# Nanobody substitutions against a DUF2845 domain-containing protein

The target is a DUF2845 domain-containing protein from Gammaproteobacteria.

Target sequence: MRSSIYCLTVVLALSCSAAAEAQSLRCNGQLVRDDDTMADVIAACGEPNFRDRWIANSGLGFGLPMSEWTYNPGPRRLIQTVVFRGDRVIQVDTAGYGFRENALPASGDCDPGLITPGLSKYQLLQACGPPLTQVGYFITAKRVYEPGFSYPLTRNGGRFVYRERWTYDFGGNRLRRLIELDNARVVDVMLGNRGS

Starting nanobody, numbered sequentially rather than by an antibody scheme: QVQLVETGGGLVQAGGSLRLSCAASGNIPDIFARGWYRQAPGKQRELVAAIFMDDIKGYADSVQGRFTISRDNAKNAVYLQMNSLTPEDTAVYFCNALFYTPSDVFIFLNYWGQGTQVTVSS

Predicted starting complex, target first:
């Protein structure tokens, strides 16, 4: 009786803790949570290293302002991203380890083989510099890989995806790359014509 | 208080061009994006093109390469150049401004013009 009651209490407590843990970001001991404002995040974490934005489909015939802030804490800590709908945090994610942030390379001054699906827009800029061209597309498509809903960064966006196409030129000995980014993440890399 | 006024709609033959204009009056602080939406009869309103404060532009897949959004900050105006028009482009076109209030209140708003009819005949 004693062991059974104690084990049940421990199991329930552990299960509740595991199920209740939310995505969060800690800055200087202060927790950033869902529904915090942009002002709250700046007060806790300071200015981000990178800001991105897009428009998500509300499903009601109007757009929702979306933003993603990237925090790069250096090489020993993980990169953190904060996604906002309007002014409010809706998601916090981690990425790979940070790095020493430098001035951006010249456009296409990188090994094109480093450009792979899953890279963030921030990581791509830091690795390869600004693209030669950049254009956005609003796609009413269903190719969203998320359980029961749209692409992960557009929770209420229905079937609407914001896509960007970036072009890089790596010089005359290499083919250009056409990069598709969905909601600030590389999803496809296609070959173009020979560079200059 | 912001007012958006569209001009430049009308009737055009397939393959033709139109240029829509959207003038904004009043003080528009902290704009997230200016854009164009359209609504065909019996359809839901859809985003056609948007321009962000950093001049990055986005387009619906169906208008890619045919439509160009631009702005003139001096005139507080946004434009949609529509080329190679087809009957499927027939709709009421709405100018839009998307913004949110700064600071401690979560508010974002879509402001709309009254719309301008574009009709493309075959």
């Amino acid at each position: 009786m004693r062991s059974s009651i104690y084990c049940l209490t421990v199991v329930l407590a552990l299960s509740c803790s595991a199920a209740a843990e939310a995505q969060s970001l800690r800055c200087n001991g202060q927790l950033v949570r869902d529904d915090d404002t942009m002002a709250d995040v700046i007060a806790a974490c300071g200015e981000p290293n990178f800001r991105d934005r897009w428009i998500a489909n509300s499903g009601l015939g109007f757009g929702l302002p979306m933003s993603e802030w990237t925090y790069n804490p250096g090489p020993r800590r993980l990169i953190q991203t904060v996604v906002f709908r309007g002014d409010r945090v809706i998601q916090v994610d981690t990425a790979g380890y940070g790095f020493r942030e430098n001035a951006l390379p010249a456009s296409g001054d990188c090994d094109p083989g480093l450009i792979t699906p899953g890279l963030s827009k921030y990581q791509l800029l830091q690795a390869c510099g600004p693209p030669l061209t950049q254009v956005g597309y609003f796609i009413t498509a269903k190719r969203v890989y998320e359980p029961g809903f749209s692409y992960p960064l557009t929770r209420n966006g229905g079937r609407f995806v914001y896509r960007e196409r970036w072009t890089y030129d790596f010089g005359g000995n290499r083919l250009r790359r056409l990069i598709e980014l969905d909601n600030a993440r590389v999803v496809d890399v296609m070959l173009g014509n020979r560079g200059s | 208080q912001v007012q958006l006024v569209e001009t430049g709609g009308g009737l055009v033959q397939a393959g033709g061009s139109l240029r829509l204009s959207c003038a904004a009056s009043g003080n528009i602080p902290d704009i997230f994006a200016r854009g164009w939406y359209r609504q065909a009869p019996g359809k839901q309103r859809e985003l056609v093109a948007a321009i962000f404060m950093d001049d990055i532009k986005g387009y619906a897949d169906s208008v890619q390469g045919r439509f160009t959004i631009s702005r003139d900050n001096a005139k507080n105006a946004v434009y949609l150049q529509m080329n190679s028009l087809t009957p499927e482009d027939t709709a009421v076109y709405f100018c839009n401004a998307l913004f949110y209030t700064p600071s401690d209140v979560f508010i974002f708003l879509n402001y709309w013009g009254q719309g301008t009819q574009v009709t493309v005949s075959s």

All structures and binding outcomes here are predictions from modelled interfaces, not measurements.

## Phe32Tyr + Tyr59Thr

The nanobody's Phe32 (CDR1) packs against target Arg53, Trp54 and Pro65. Its Tyr59 (CDR2) rests on target Val135 and makes backbone hydrogen bonds with Gly136 and Phe138. What happens with Phe32Tyr + Tyr59Thr?

Predicted affinity is much lower. Tyr32 hydrogen-bonds to the backbone of target Trp54 and Met66, but Thr59 keeps only the Phe138 bond, and nearby Lys57 loses its bond to target Gly136. Loosened pairing with this target strand may be responsible, though neither substitution is isolated.

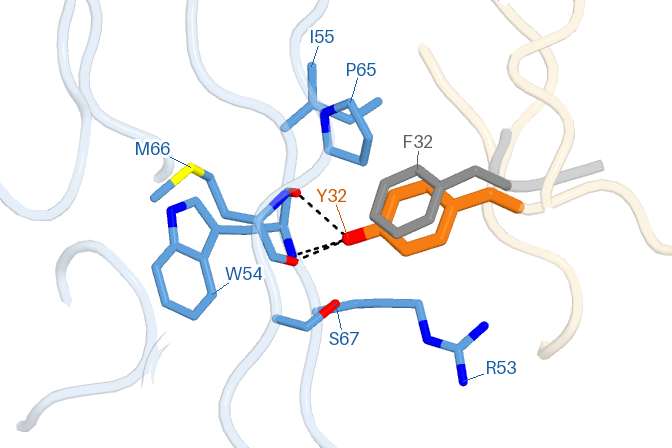
Phe32Tyr near target Arg53, Trp54, Pro65 and Met66, with the old side chain gray, the new one orange and target residues blue. Throughout, dashed lines are the polar contacts of just the one model drawn; the text follows the consensus of the predictions, so the two can differ.

## Phe106Gly

Phe106 in CDR3 only grazes target Asp87. What does removing its side chain do?

The modelled interface improves, and this mutant becomes the parent sequence. Gly106 makes little contact itself, but Tyr100 now packs against target Gly86, and Val105's backbone hydrogen-bonds to target Arg88. A smaller, more flexible residue probably lets the loop settle closer.

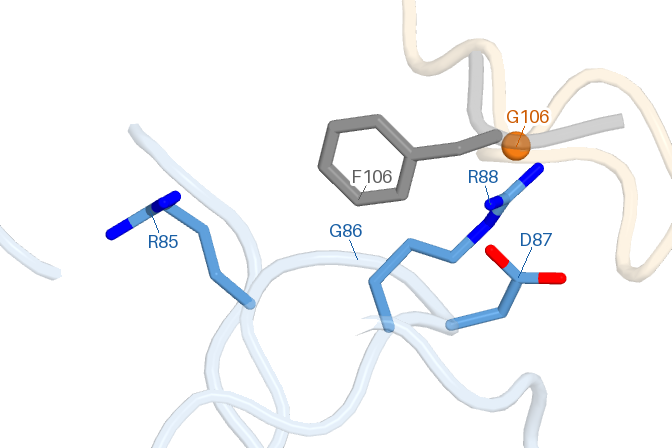
Phe106Gly with target residues Arg85 to Arg88.

## Phe32Tyr + Tyr59Ser

Phe32 lies on target Arg53, Trp54 and Pro65, and Tyr59 along Val135, Gly136 and Phe138. How do tyrosine and serine fare in their respective places?

The pair is predicted to be very damaging. Tyr32 again gains backbone partners, while Ser59 loses target Val135 and Gly136, and neighbours Ile56 and Lys57 also shed contacts. A small side chain at 59 may support CDR2 poorly, but Tyr32 could share the blame.

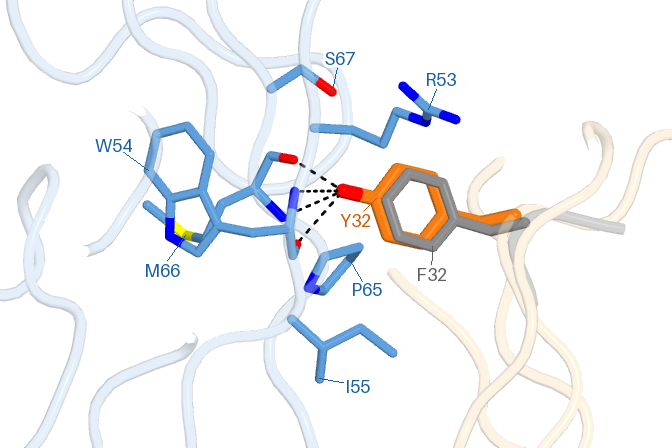
Phe32Tyr beside target Arg53, Trp54, Pro65 and Met66.

## Asp54Tyr + Leu98Tyr

Asp54 (CDR2) forms a salt bridge with target Arg53, and Leu98 (CDR3) packs against target Ile55 and Pro65. Can both become tyrosine?

This is predicted to destabilize the complex severely, and no reliable binding pose emerges. Losing the charge pair or crowding a hydrophobic patch could each explain it.

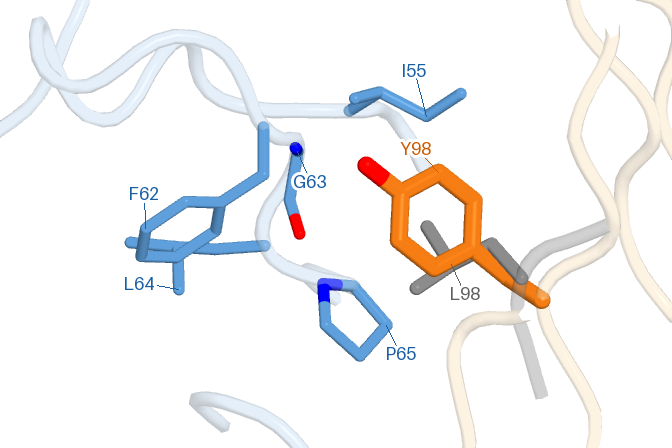
Leu98Tyr overlaid on the parent's pose, near target Ile55, Gly63 and Pro65.

## Phe52Met + Gly106Phe

Phe52 (CDR2) covers target Arg53, Trp54 and Ile55, while Gly106 skims Asp87 and Arg88. What follows from methionine at 52 and restoring phenylalanine at 106?

The modelled interface deteriorates sharply, leaving the pose uncertain. The starting design docked with Phe106, so suspicion falls mainly on Met52, which lacks a flat ring to lay across the strand.

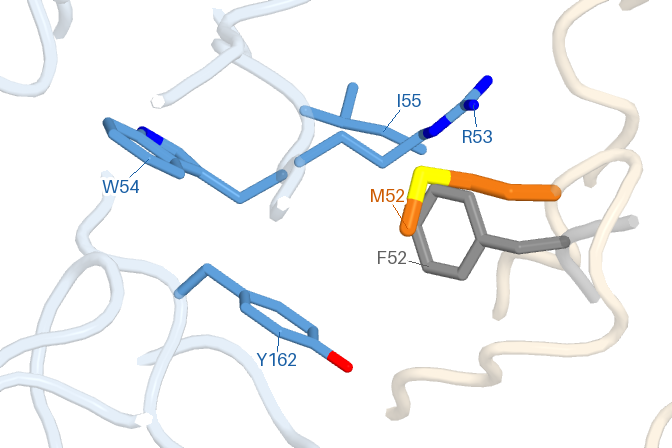
Phe52Met with target Arg53, Trp54, Ile55 and Tyr162.

## Phe32Met + Tyr100Phe

Phe32 contacts target Arg53, Trp54 and Pro65, and Tyr100 (CDR3) contacts target Met38, Pro65, Gly86 and Asp87. What if the first becomes methionine and the second loses its hydroxyl?

Predicted affinity falls steeply, with no dependable pose. Removing the ring at 32 is the larger chemical change and a plausible cause, but Phe100 may contribute.

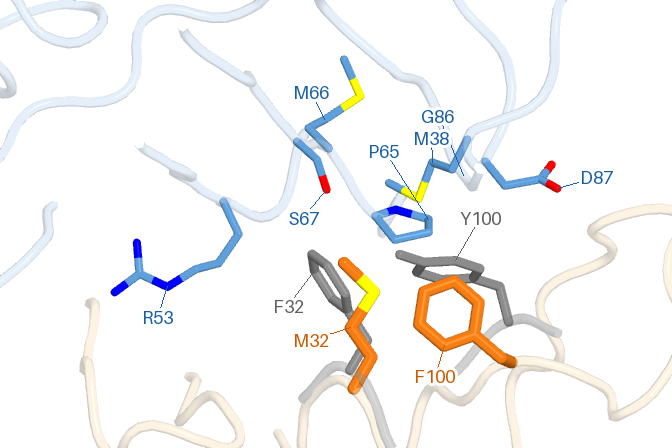
Phe32Met and Tyr100Phe overlaid on the parent's pose, near target Met38, Arg53, Pro65 and Asp87.

## Phe32Leu + Ser103Glu

Unlike Phe32, with its packing on target Arg53, Trp54 and Pro65, Ser103 (CDR3) only brushes Thr37, Asp87 and Arg88. How does Phe32Leu + Ser103Glu compare with the parent sequence?

It is predicted to be highly damaging, and the model cannot place the nanobody with confidence. Leucine may fill the ring's space poorly, while glutamate's effect near both an acidic and a basic residue is unclear.

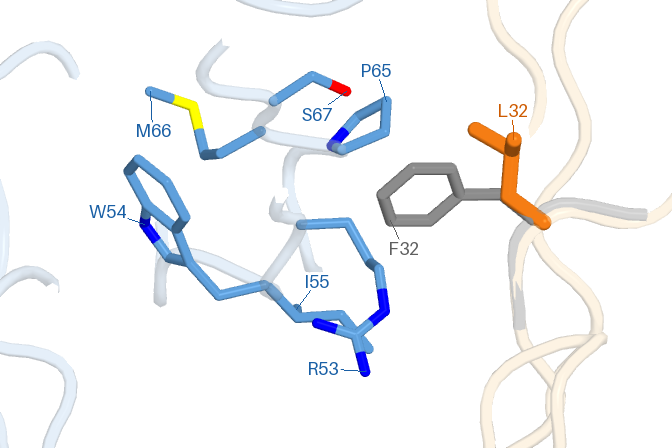
Phe32Leu overlaid on the parent's pose, beside target Arg53, Trp54 and Pro65.

## Gly58Phe + Asn110Asp

Gly58 (CDR2) scarcely meets target Gly136 and Phe138. Asn110 (CDR3) packs on target Phe62 and hydrogen-bonds to the Gly63 backbone. What comes of adding a ring at 58 and a charge at 110?

The modelled interface deteriorates greatly, and no clear pose remains. The ring may be too bulky, or aspartate, lacking asparagine's side-chain hydrogen-bond donor, may suit the target backbone poorly.

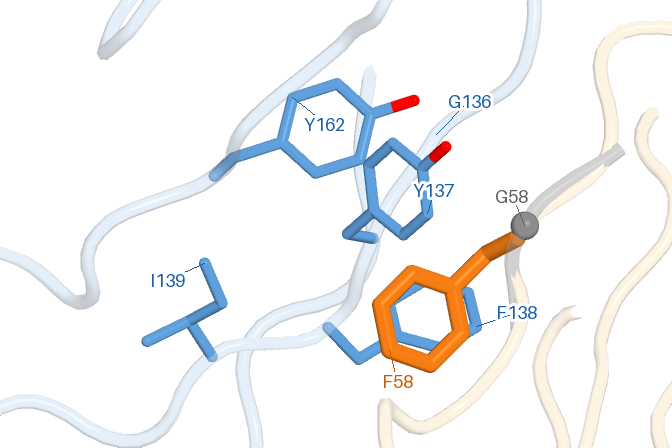
Gly58Phe overlaid on the parent's pose, near target Gly136, Phe138 and Tyr162.

## Phe32Leu

What happens when leucine alone replaces Phe32 against target Arg53, Trp54 and Pro65?

Predicted affinity is far lower, again without a trustworthy pose. This substitution suffices for the loss, so Ser103Glu is not needed to explain the earlier result. Hydrophobicity alone seems insufficient here, and the ring's broad face probably matters.

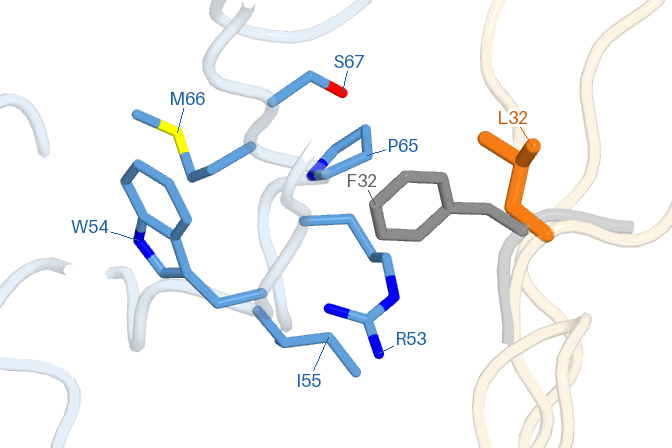
Phe32Leu overlaid on the parent's pose, among target Arg53, Trp54, Pro65 and Met66.

## Phe32Leu + Ile56Ser

Ile56 (CDR2) packs against target Gln134 and Arg53, the latter also touched by Phe32. What does Phe32Leu do together with Ile56Ser?

The combination is predicted to destabilize the complex strongly and yields no convincing pose. Since Leu32 does this by itself, little can be learned about Ser56.

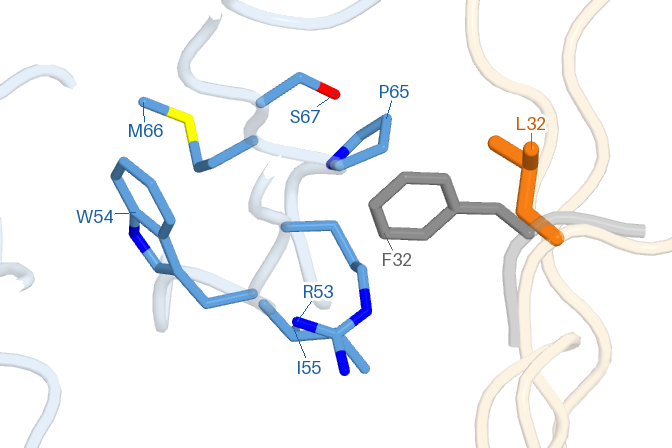
Phe32Leu overlaid on the parent's pose, with target Arg53, Trp54 and Pro65.

## Asp104Tyr

Asp104 (CDR3) has only slight contact with target Arg88. How is tyrosine received there?

The substitution is predicted to be very damaging. Tyr104 finds no consistent partner on the target. The contacts do not explain so large a loss, though aspartate might shape the loop or attract Arg88 from a distance.

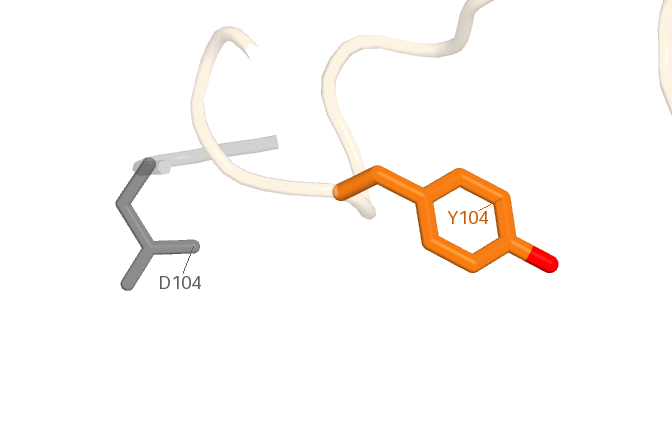
Asp104Tyr with the parent overlaid on the mutant's pose, and no target residue close enough to draw.

## Gly58Leu + Phe108Tyr

Gly58 hardly reaches target Gly136 and Phe138, whereas Phe108 (CDR3) packs on target Leu64 and Pro65. What do leucine at 58 and tyrosine at 108 bring?

Together they are predicted to be advantageous, and both pass into the new parent sequence. Leu58 packs against target Ile55, Gly136, Tyr137, Phe138 and Tyr162, and Phe32 extends to target Ile55 and Met66. Tyr108 makes no lasting contact, and Ala50 and Tyr100 lose some packing. Leucine filling a hydrophobic gap is the likeliest benefit, though it is not tested alone.

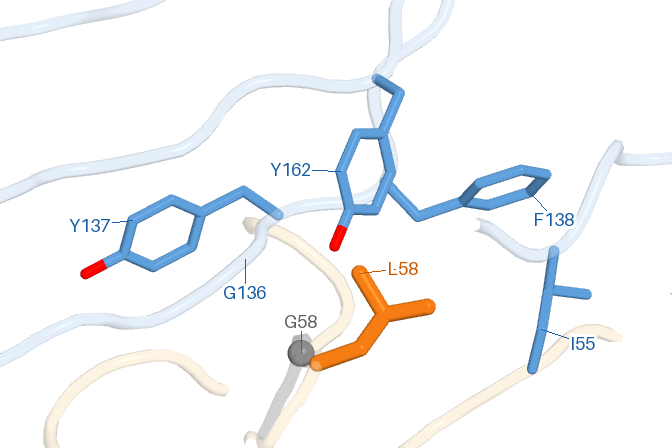
Gly58Leu among target Ile55, Gly136, Tyr137, Phe138 and Tyr162.

## Leu98Tyr

Leu98 now sits against target Ile55, Gly63 and Pro65. What is the effect of tyrosine here as a single substitution?

Predicted affinity drops drastically, and the pose becomes unreliable. The site probably lacks room for a long ring with a polar tip. This could also account for the Asp54Tyr + Leu98Tyr result, leaving the salt bridge's importance unsettled.

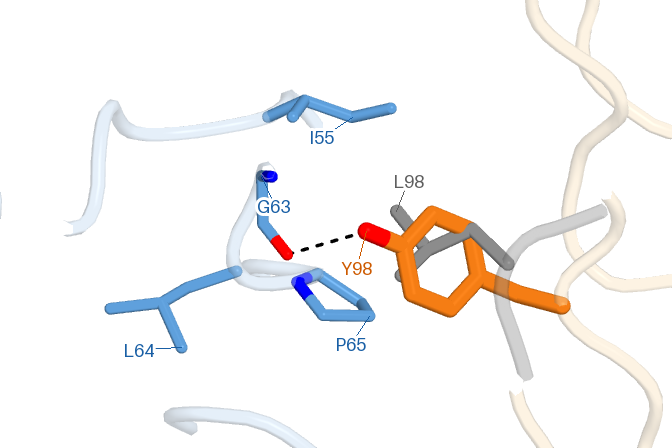
Leu98Tyr with target Ile55, Gly63, Leu64 and Pro65.

## Tyr59His + Asn110Gln

Tyr59 engages target Val135, Gly136 and Phe138, while Asn110 engages Phe62 and the Gly63 backbone. How do a smaller ring and a longer amide perform?

The modelled interface deteriorates substantially. His59 retains only the Phe138 backbone bond, as threonine and serine did. Gln110 still packs on target Phe62 but misses Gly63. Either loss could matter, and the recurring pattern at 59 suggests that tyrosine helps align the backbone.

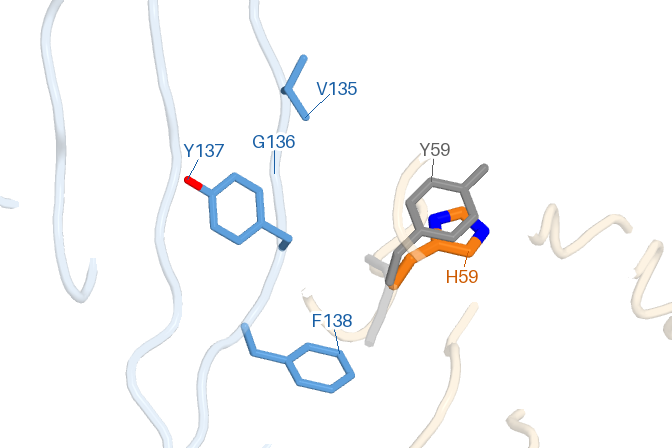
Tyr59His alongside target residues Val135 to Phe138.

## Tyr100Lys

Tyr100 now packs on target Met38 and shares a backbone hydrogen bond with Asp87. What changes with lysine?

The substitution is predicted to be tolerated, with essentially no difference, and the parent sequence keeps Tyr100. Lys100 loses the backbone bond but packs against target Met38 and Gly86. Its long hydrocarbon stem probably stands in for the ring.

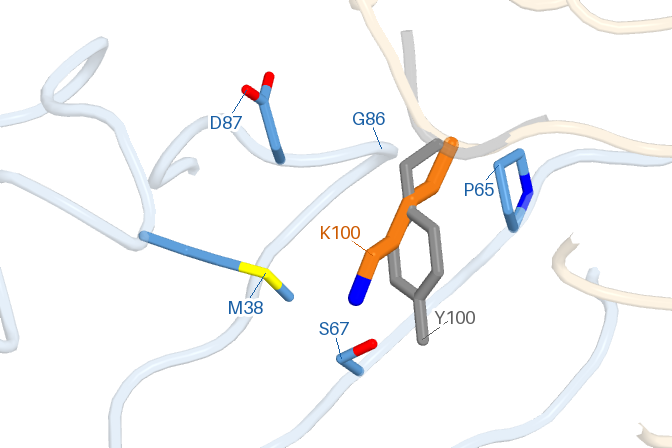
Tyr100Lys near target Met38, Gly86 and Asp87.

## Ile56Leu + Leu58Gly

Ile56 contacts target Arg53 and Gln134, and Leu58 contacts Ile55, Gly136 to Phe138, and Tyr162. What results from leucine at 56 with glycine back at 58?

Predicted affinity is lower. Leu56 trades target Arg53 for Tyr162, Gly58 makes only faint contact, and Tyr59 leaves target Val135. Fresh contacts from Ala50, Phe52 and Lys57 apparently do not compensate. This supports a role for Leu58, although position 56 changes too.

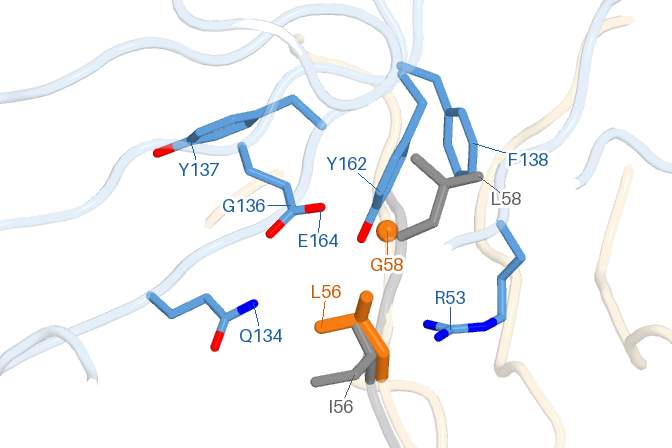
Ile56Leu and Leu58Gly with target Arg53, Gln134, Phe138 and Tyr162.

## Ile56Glu + Tyr100Asn

Ile56 leans on target Arg53 and Gln134, and Tyr100 on Met38, with a backbone bond to Asp87. How do glutamate and asparagine serve in these places?

They are predicted to destabilize the complex heavily, and no credible pose is found. Both reduce nonpolar surface, and asparagine lacks the reach of tyrosine or lysine, so either may be responsible.

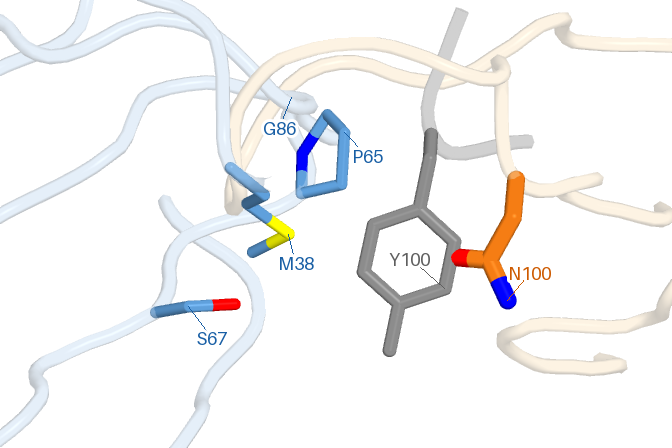
Tyr100Asn overlaid on the parent's pose, near target Met38, Pro65 and Gly86.

## What the predictions favor

The best design carries Gly58Leu + Phe106Gly + Phe108Tyr. Its modelled interface is confident, and its predicted affinity is much higher than the starting nanobody's.

Final sequence: QVQLVETGGGLVQAGGSLRLSCAASGNIPDIFARGWYRQAPGKQRELVAAIFMDDIKLYADSVQGRFTISRDNAKNAVYLQMNSLTPEDTAVYFCNALFYTPSDVGIYLNYWGQGTQVTVSS

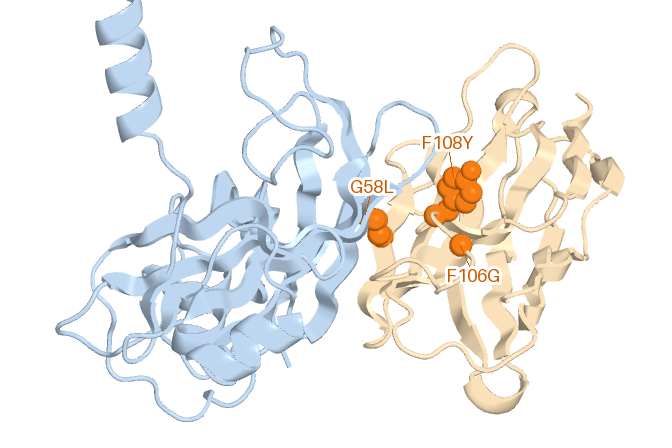
The final complex, with the target pale blue, the nanobody pale orange and side chains that differ from the start as orange spheres.

Around target Arg53, Trp54, Ile55 and Pro65, the predictions favor phenylalanine at nanobody position 32, probably also at 52, and leucine at 98. Asp54 supplies a salt bridge to target Arg53, though its value is not isolated.

Along target Gln134 to Phe138, they favor keeping the backbone pairing of Lys57 and Tyr59, with hydrophobic packing from Ile56 and Leu58. Target Phe62 and Gly63 are held by the amide of Asn110 and the framework rings of Tyr37 and Trp112; those rings are never varied. Elsewhere in CDR3, a long side chain at 100, aspartate at 104 and glycine at 106 are favored.

The clearest substitutions to avoid are leucine at 32 and tyrosine at 98 or 104, each predicted to be very damaging alone. Shrinking Tyr59 or replacing Asn110 also looks risky, though that evidence comes only from paired substitutions.